# Side-chain changes in a minibinder against a bacterial DUF2459 protein

The target is a bacterial DUF2459 domain-containing protein.

Target sequence: MVWLLPSGIAGAAFLYAIGLAWTGKQDLPEQRAVLFYLVRERWHTGIVLPRNVAERCFPEARHLPPSAWVDIGWGEADFYQTPGFDLRLALKAIFRHNRSVLRLAAVPADLQRFYGEGWLLPLCLDSLALQRLCLFLFHSVPRDSSGGAFLSSVHAGGWVRFYHARGTYWGLQTCNTWVARALRSAGLPLPWHGLVLAEQLFALAQRYRCPTSQ

Starting minibinder: MKKPYFPVPQPGSGGEDKIKVSIIDSEKGDFETVEVTKEQYNKLKEAYDNAKDNETLKKELKKIIKE

The two are predicted to dock like this:
Amino acid sequence: MVWLLPSGIAGAAFLYAIGLAWTGKQDLPEQRAVLFYLVRERWHTGIVLPRNVAERCFPEARHLPPSAWVDIGWGEADFYQTPGFDLRLALKAIFRHNRSVLRLAAVPADLQRFYGEGWLLPLCLDSLALQRLCLFLFHSVPRDSSGGAFLSSVHAGGWVRFYHARGTYWGLQTCNTWVARALRSAGLPLPWHGLVLAEQLFALAQRYRCPTSQ
Amino acid sequence: MKKPYFPVPQPGSGGEDKIKVSIIDSEKGDFETVEVTKEQYNKLKEAYDNAKDNETLKKELKKIIKE
């Protein structure tokens, strides 16, 4: 057996240095950080905001039924508005330049139970970073002269609403790259080019995990 | 008449013909998340659209999920 790993002292020093680098990479605002979540599914990632925050960032969230959270995502218009997985629509979404939509969904308070064994990552933003995220979300859709977004469809008795969105969807510009760009706008230095898979984004975002208030 | 139970499909959850769906009881503030086939989802949506009362709806939704 060949062991090339350093001693426990060197290993502990390395882990300590990583911890210091992580604590030094963000100026985490103390008691004013807003907790939200990155959610991952098999093919998709989304941003889960407290209801009051979502309504401030994206006023159309007020049309959703009462809920503790709002799930916000971006996707290809036909594929995203069709429940489940459709291989034909998936191939179209990858190999053509397609129209996009922004999805808003009301989500109950118990996120772990709601998403099932889905992957939730807690993230925190101070007020300036949150404002940048909100601007990104607000401007993810075209708006009329009154500032209103253009409704595409309503599903599940109003629990899910789709709005026509800016940008074209294709193989290098997906729901996962949109989430990465949103988080980058807030000051989290995530790469976003080539983020095809939800697990790539989720793994890269782990370094920004916020301790939960529990 | 308000219908407190809603089948809400979760995006990107599909695989092997299954869709993750949340059935929300807005009156009790409760819900259940289950995996269903596309055919079951269509039946859930139809049951929701056609339901005349909440007890009938609840029974129909549970029946569809078991099948």

All structures and outcomes here come from computed predictions of the interface, not from measurements of binding.

## The glycine-rich loop and neighbouring strands

The first variant carries Gly14Ile, in a binder loop where the glycine backbone hydrogen-bonds to target Trp43. Predicted binding is reduced, and the starting design remains the current lead. The variant cannot be placed reliably on the target, but one possibility is that a β-branched residue fits poorly with the loop's backbone shape.

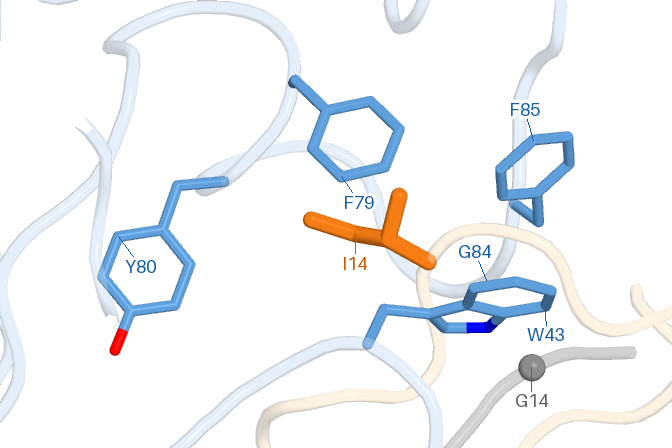
Gly14Ile is laid onto the earlier design's pose, with the old residue in gray, the new one in orange and target residues, including Trp43, Phe79 and Phe85, in blue. These views use one predicted model apiece and draw its polar contacts as dashes; the text goes by what most predictions agree on, which may be fewer bonds.

Pro9Ile alters the binder's first strand, where the proline rests against target Pro83 and makes a backbone hydrogen bond to target Arg103. Predicted binding is essentially unchanged, and the change is not kept. Isoleucine preserves these contacts, so it appears to be an equivalent nonpolar partner. Elsewhere, target Phe114 gains contact with binder Gln10 and loses its backbone hydrogen bond from binder Thr33.

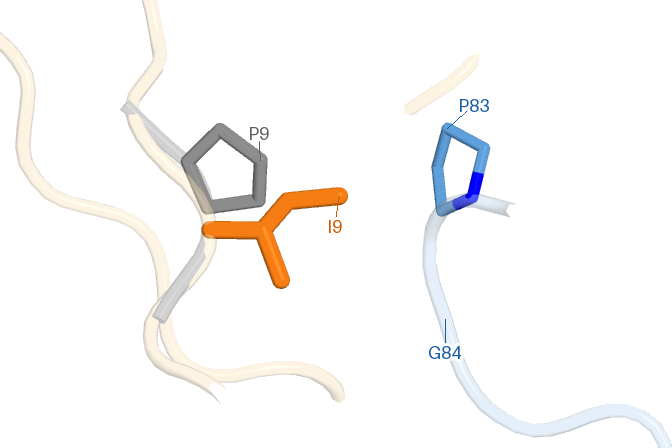
Pro9Ile is shown beside target Pro83 and Gly84.

In the binder's third strand, Thr33Asp replaces a threonine that hydrogen-bonds to the backbone of target Phe114. This variant comes out far behind in the prediction and is dropped. No dependable bound structure emerges. Aspartate cannot donate a hydrogen bond as threonine does, and its charge may be unwelcome near backbone carbonyls.

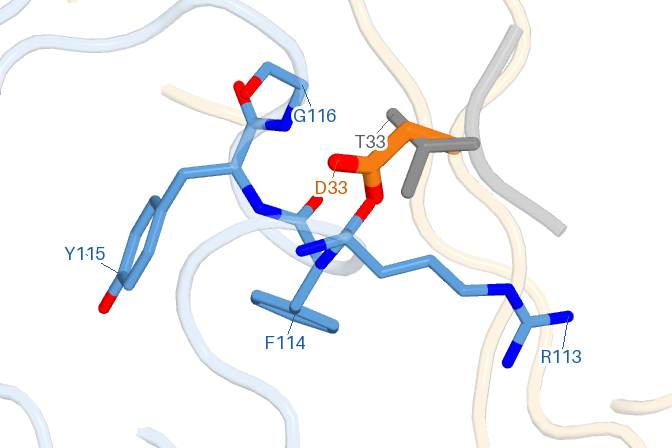
Thr33Asp is overlaid on the earlier design's pose, near target Arg113, Phe114 and Tyr115.

Gly14Lys returns to the loop glycine whose backbone bonds to target Trp43. The variant is expected to be a much weaker binder than the current lead, so glycine stays. Its position on the target is uncertain, though a long, positively charged side chain may be a poor match for the nearby aromatic surface.

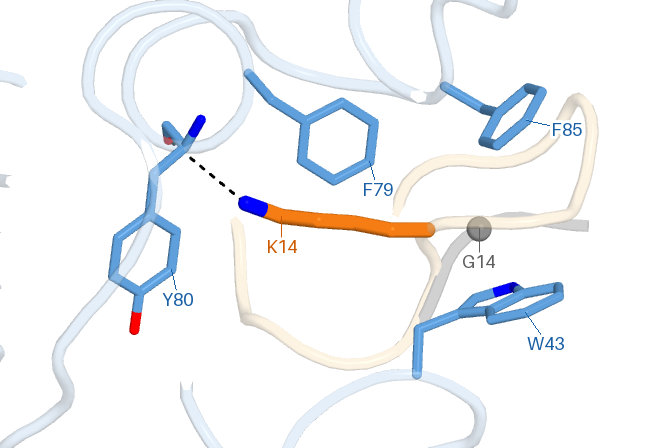
Gly14Lys appears with target Trp43, Phe79, Tyr80 and Phe85.

Lys20His, in the binder's second strand, removes a lysine that forms a salt bridge with target Glu41 and a hydrogen bond to the backbone of target Tyr115. The change is expected to reduce affinity and is set aside. The modelled complex is too uncertain to give new contacts. Histidine is shorter and mostly neutral, so it probably cannot maintain this combination of links.

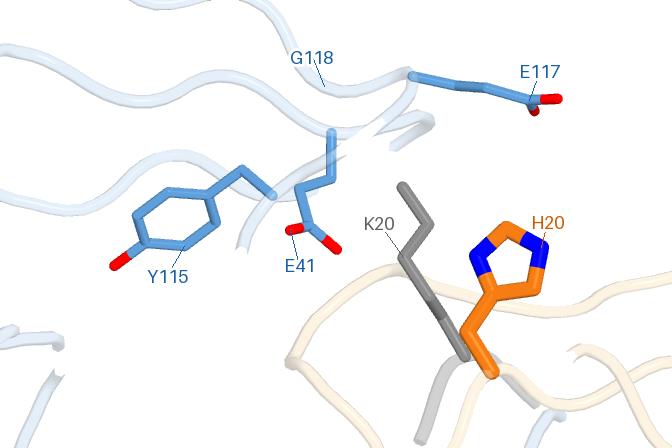
Lys20His is drawn with target Glu41, Tyr115 and Glu117.

Ser13Leu changes a loop serine that only grazes target Glu41, Arg42 and Trp43. It comes out behind in the prediction, and serine is retained. No clear binding arrangement is found, and the serine's faint contacts do not explain the loss.

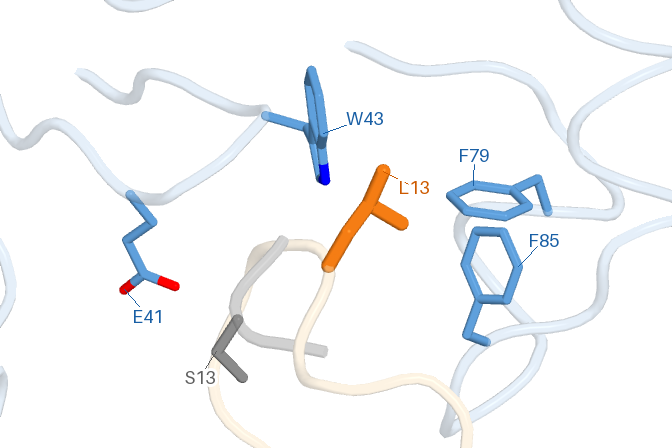
Ser13Leu is shown with target Glu41, Trp43, Phe79 and Phe85.

## The surface around target Phe114 and Trp159

Phe31Trp enlarges a third-strand residue that lies against target Pro108, Asp110, Arg113 and Phe114 and bonds through its backbone to Arg113. Predicted binding is reduced, leaving the starting design as the current lead. The variant has no trustworthy placement, perhaps because the larger ring does not fit the space that phenylalanine occupies.

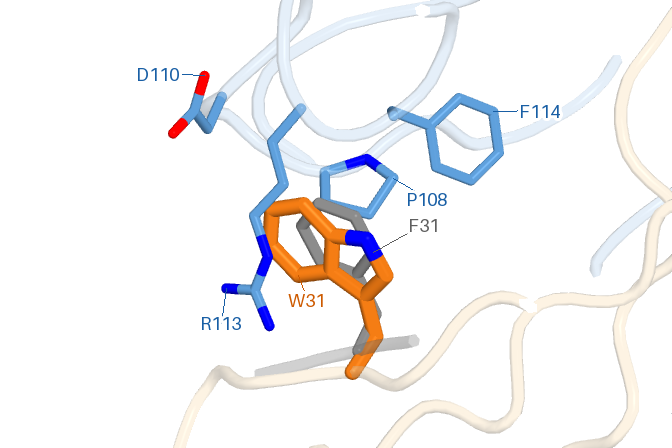
Phe31Trp appears among target Pro108, Asp110, Arg113 and Phe114.

Ser22Lys lengthens a second-strand residue that touches target Phe114. The variant is expected to be a stronger binder and becomes the current lead. Lys22 keeps the contact and adds a hydrogen bond to the Phe114 backbone, suggesting that its length lets it both lie along that residue and reach the carbonyl.

Other contacts shift too. Binder Gln10 trades its hydrogen bond to the target Phe114 backbone for one to target Glu41, and binder Ile24 reaches target Pro108. Binder Lys20 loses its bond to target Tyr115, and binder Phe31 no longer touches target Asp110.

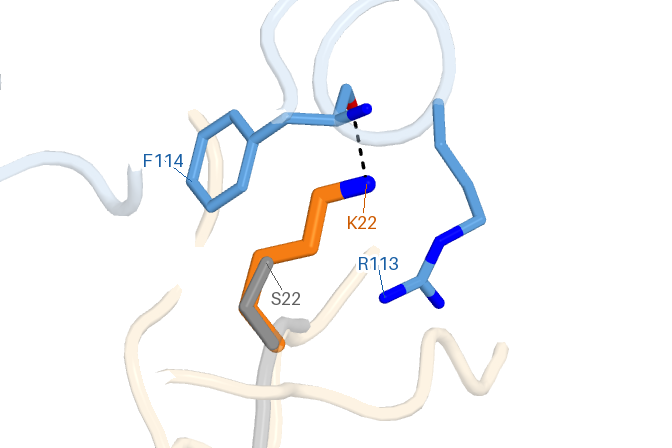
Ser22Lys is shown next to target Arg113 and Phe114.

Further along that strand, Ile24Met replaces an isoleucine in contact with target Pro108 and Trp159. The change is expected to reduce affinity greatly and is not carried forward. With no reliable structure to inspect, the cause is uncertain. Flexible methionine may support the strand and fill this nonpolar patch less well than branched isoleucine.

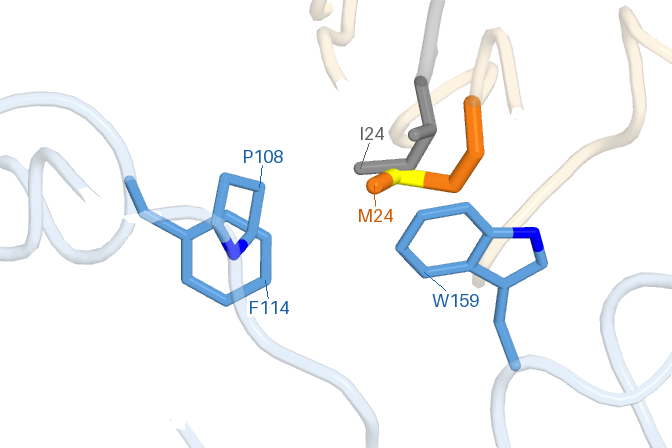
Ile24Met is drawn with target Pro108, Phe114 and Trp159.

Phe6His exchanges a first-strand ring that sits against target Gly157 and Trp159. Predicted binding is greatly improved, and this variant, which also carries Ser22Lys, becomes the current lead. His6 stays against Trp159 and hydrogen-bonds to the backbone of target Ala156. A ring with polar nitrogens plausibly suits a site that offers both an aromatic face and accessible backbone.

Surrounding adjustments may contribute. Binder Gln10, Ser26 and Tyr48 gain contact with target Phe114, Trp159 and Ala156, respectively. Binder Val8 loses contact with target Ala156 and Trp159, and Gln10 gives up its hydrogen bond to target Glu41.

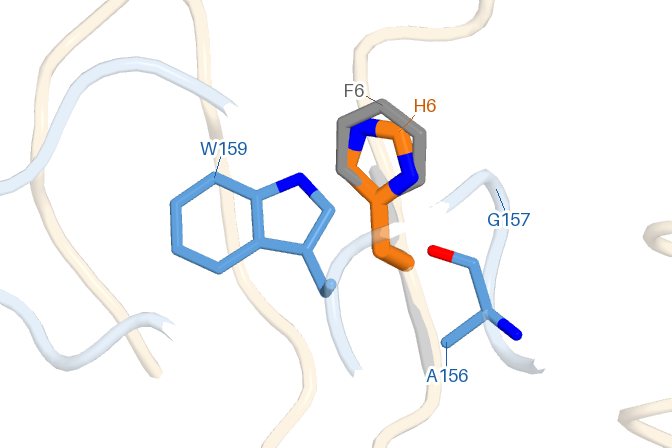
Phe6His appears beside target Ala156, Gly157 and Trp159.

## The target loops around Trp43 and Pro83

Pro11Glu puts a charge in place of a binder loop proline that nestles against target His44, Tyr80 and Arg103. The variant is expected to be a weaker binder, so proline stays. Glu11 retains these neighbours, hydrogen-bonds to His44 and Tyr80 and forms a salt bridge with Arg103, but it also approaches the negatively charged target Asp71. Among other shifts, binder Ile19 loses contact with target Pro83. Charge repulsion, the cost of shedding water and the loss of proline's rigidity may together outweigh the added polar bonds.

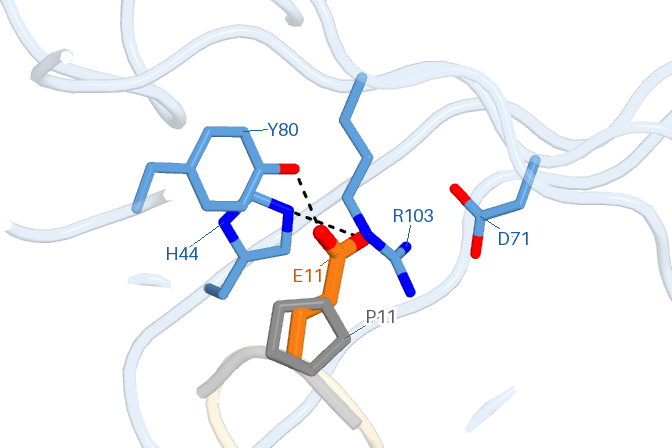
Pro11Glu is shown with target His44, Asp71, Tyr80 and Arg103.

Lys20His is now tried on the current lead, in which the lysine's only contact is its salt bridge with target Glu41. Predicted binding is about the same, and the change is not adopted. His20 makes no persistent contact with the target. Binder Val8 regains target Trp159, while binder Gly14 loses its bond to target Trp43. The contrast with the earlier result suggests that the interface depends less on Lys20 once Lys22 and His6 are present.

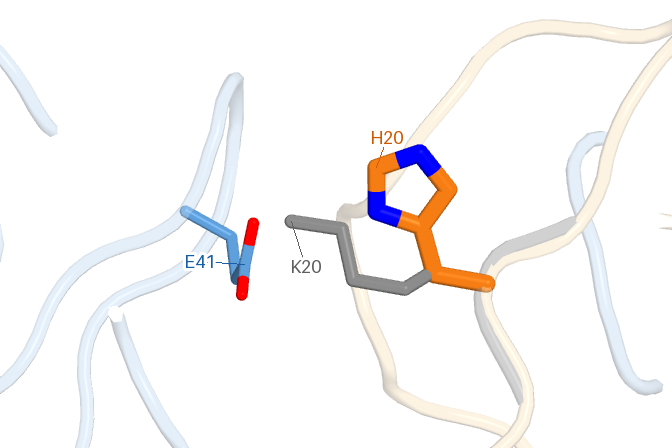
Lys20His is drawn near target Glu41.

Gly14Tyr adds an aromatic ring at the loop position whose backbone bonds to target Trp43. It comes out level in the prediction, and the current lead stands. Tyr14 keeps the bond and lies against target Trp43, Phe79, Gly84 and Phe85. There appears to be room for a large residue in this design, although losing glycine's backbone freedom may offset the added contact.

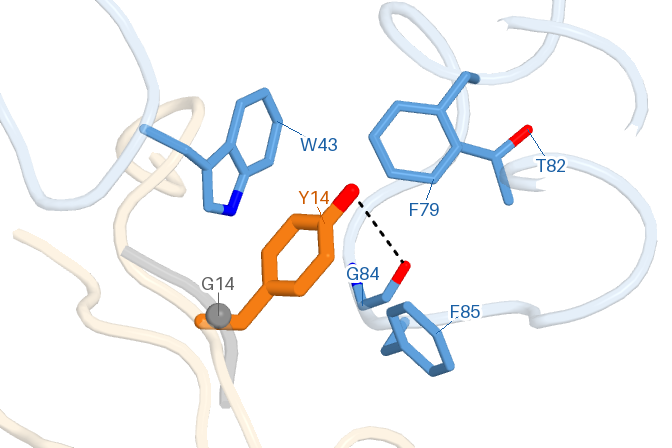
Gly14Tyr appears with target Trp43, Phe79, Gly84 and Phe85.

Gly14Asp places an acidic residue at the same site, again replacing the glycine bonded to target Trp43. Expected affinity is essentially unchanged, and glycine is kept. Asp14 loses that bond but touches target Phe85 and hydrogen-bonds to its backbone. Binder Lys38 switches from that backbone to a salt bridge with target Asp86, so the exchanges may roughly cancel.

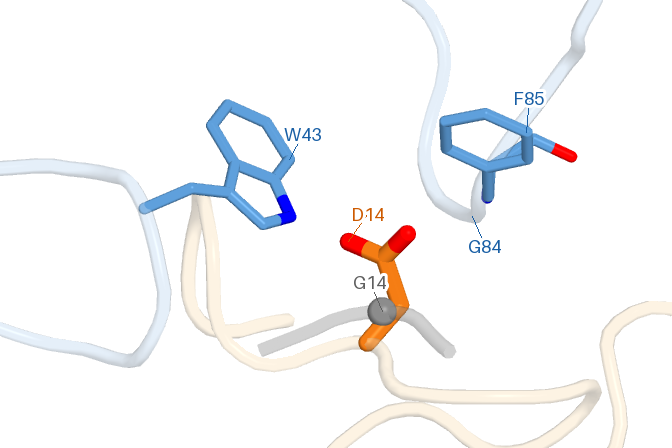
Gly14Asp is shown beside target Trp43, Gly84 and Phe85.

Pro9Trp replaces the first-strand proline, which in the current lead touches only target Pro83. The variant comes out ahead in the prediction and is carried forward. Trp9 keeps that contact and extends across target Gln81, Thr82, His155 and Phe162. Binder Gln10 moves from target Phe114 to Glu41, and binder Pro11 loses contact with target His44. Isoleucine made no appreciable difference here in the starting design, so the gain probably reflects the broad ring's reach more than the removal of proline.

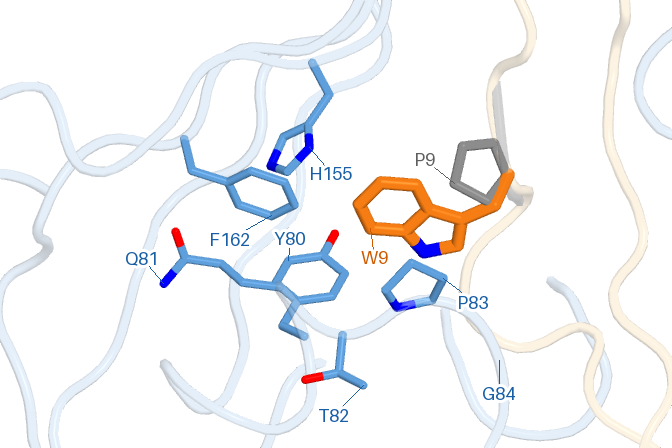
Pro9Trp is drawn with target Gln81, Thr82, Pro83, His155 and Phe162.

## The whole interface

The best design overall combines Ser22Lys, Phe6His and Pro9Trp. Its interface is modelled with confidence, and it is expected to be a much stronger binder than the starting design.

Final minibinder: MKKPYHPVWQPGSGGEDKIKVKIIDSEKGDFETVEVTKEQYNKLKEAYDNAKDNETLKKELKKIIKE

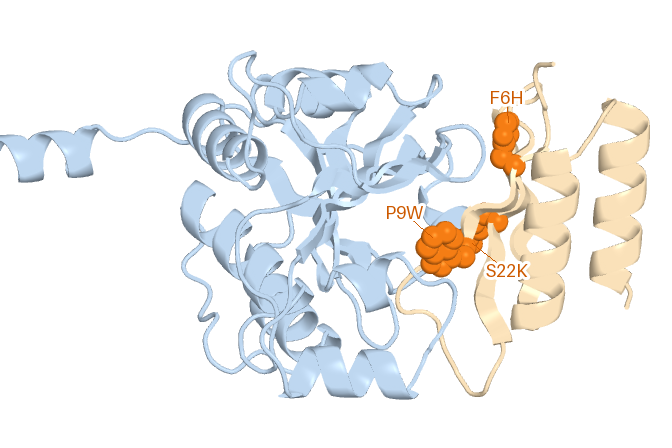
The final complex is shown with the target in pale blue, the binder in pale orange and the side chains that differ from the start as orange spheres.

The predictions favor side chains that preserve an existing contact while reaching something further on the target. At binder position 6, histidine lies against target Trp159 and bonds to the Ala156 backbone. At position 22, a long hydrogen-bond donor, lysine, both touches target Phe114 and bonds to its backbone. At position 9, a broad aromatic ring spans from target Pro83 to His155 and Phe162.

They also favor keeping binder Pro11, Ile24 and Phe31 as nonpolar contacts, and the small hydroxyl residues Ser13 and Thr33, although each is compared with only one alternative. In the final model, the backbone of binder Gly12 and Gly14 holds the target's Arg42–Trp43 loop, while binder Lys20 and Asp30 pair with target Glu41 and Arg113, respectively. Lys20 matters in the starting design but appears replaceable later.

The changes most strongly disfavored in the predictions are aspartate at binder position 33, methionine at 24 and lysine at 14, followed by isoleucine at 14, leucine at 13, tryptophan at 31 and glutamate at 11, near target Asp71. Position 14 accepts tyrosine or aspartate in a later design without benefiting from either. As that tyrosine and Glu11 illustrate, extra contacts alone do not ensure better predicted binding.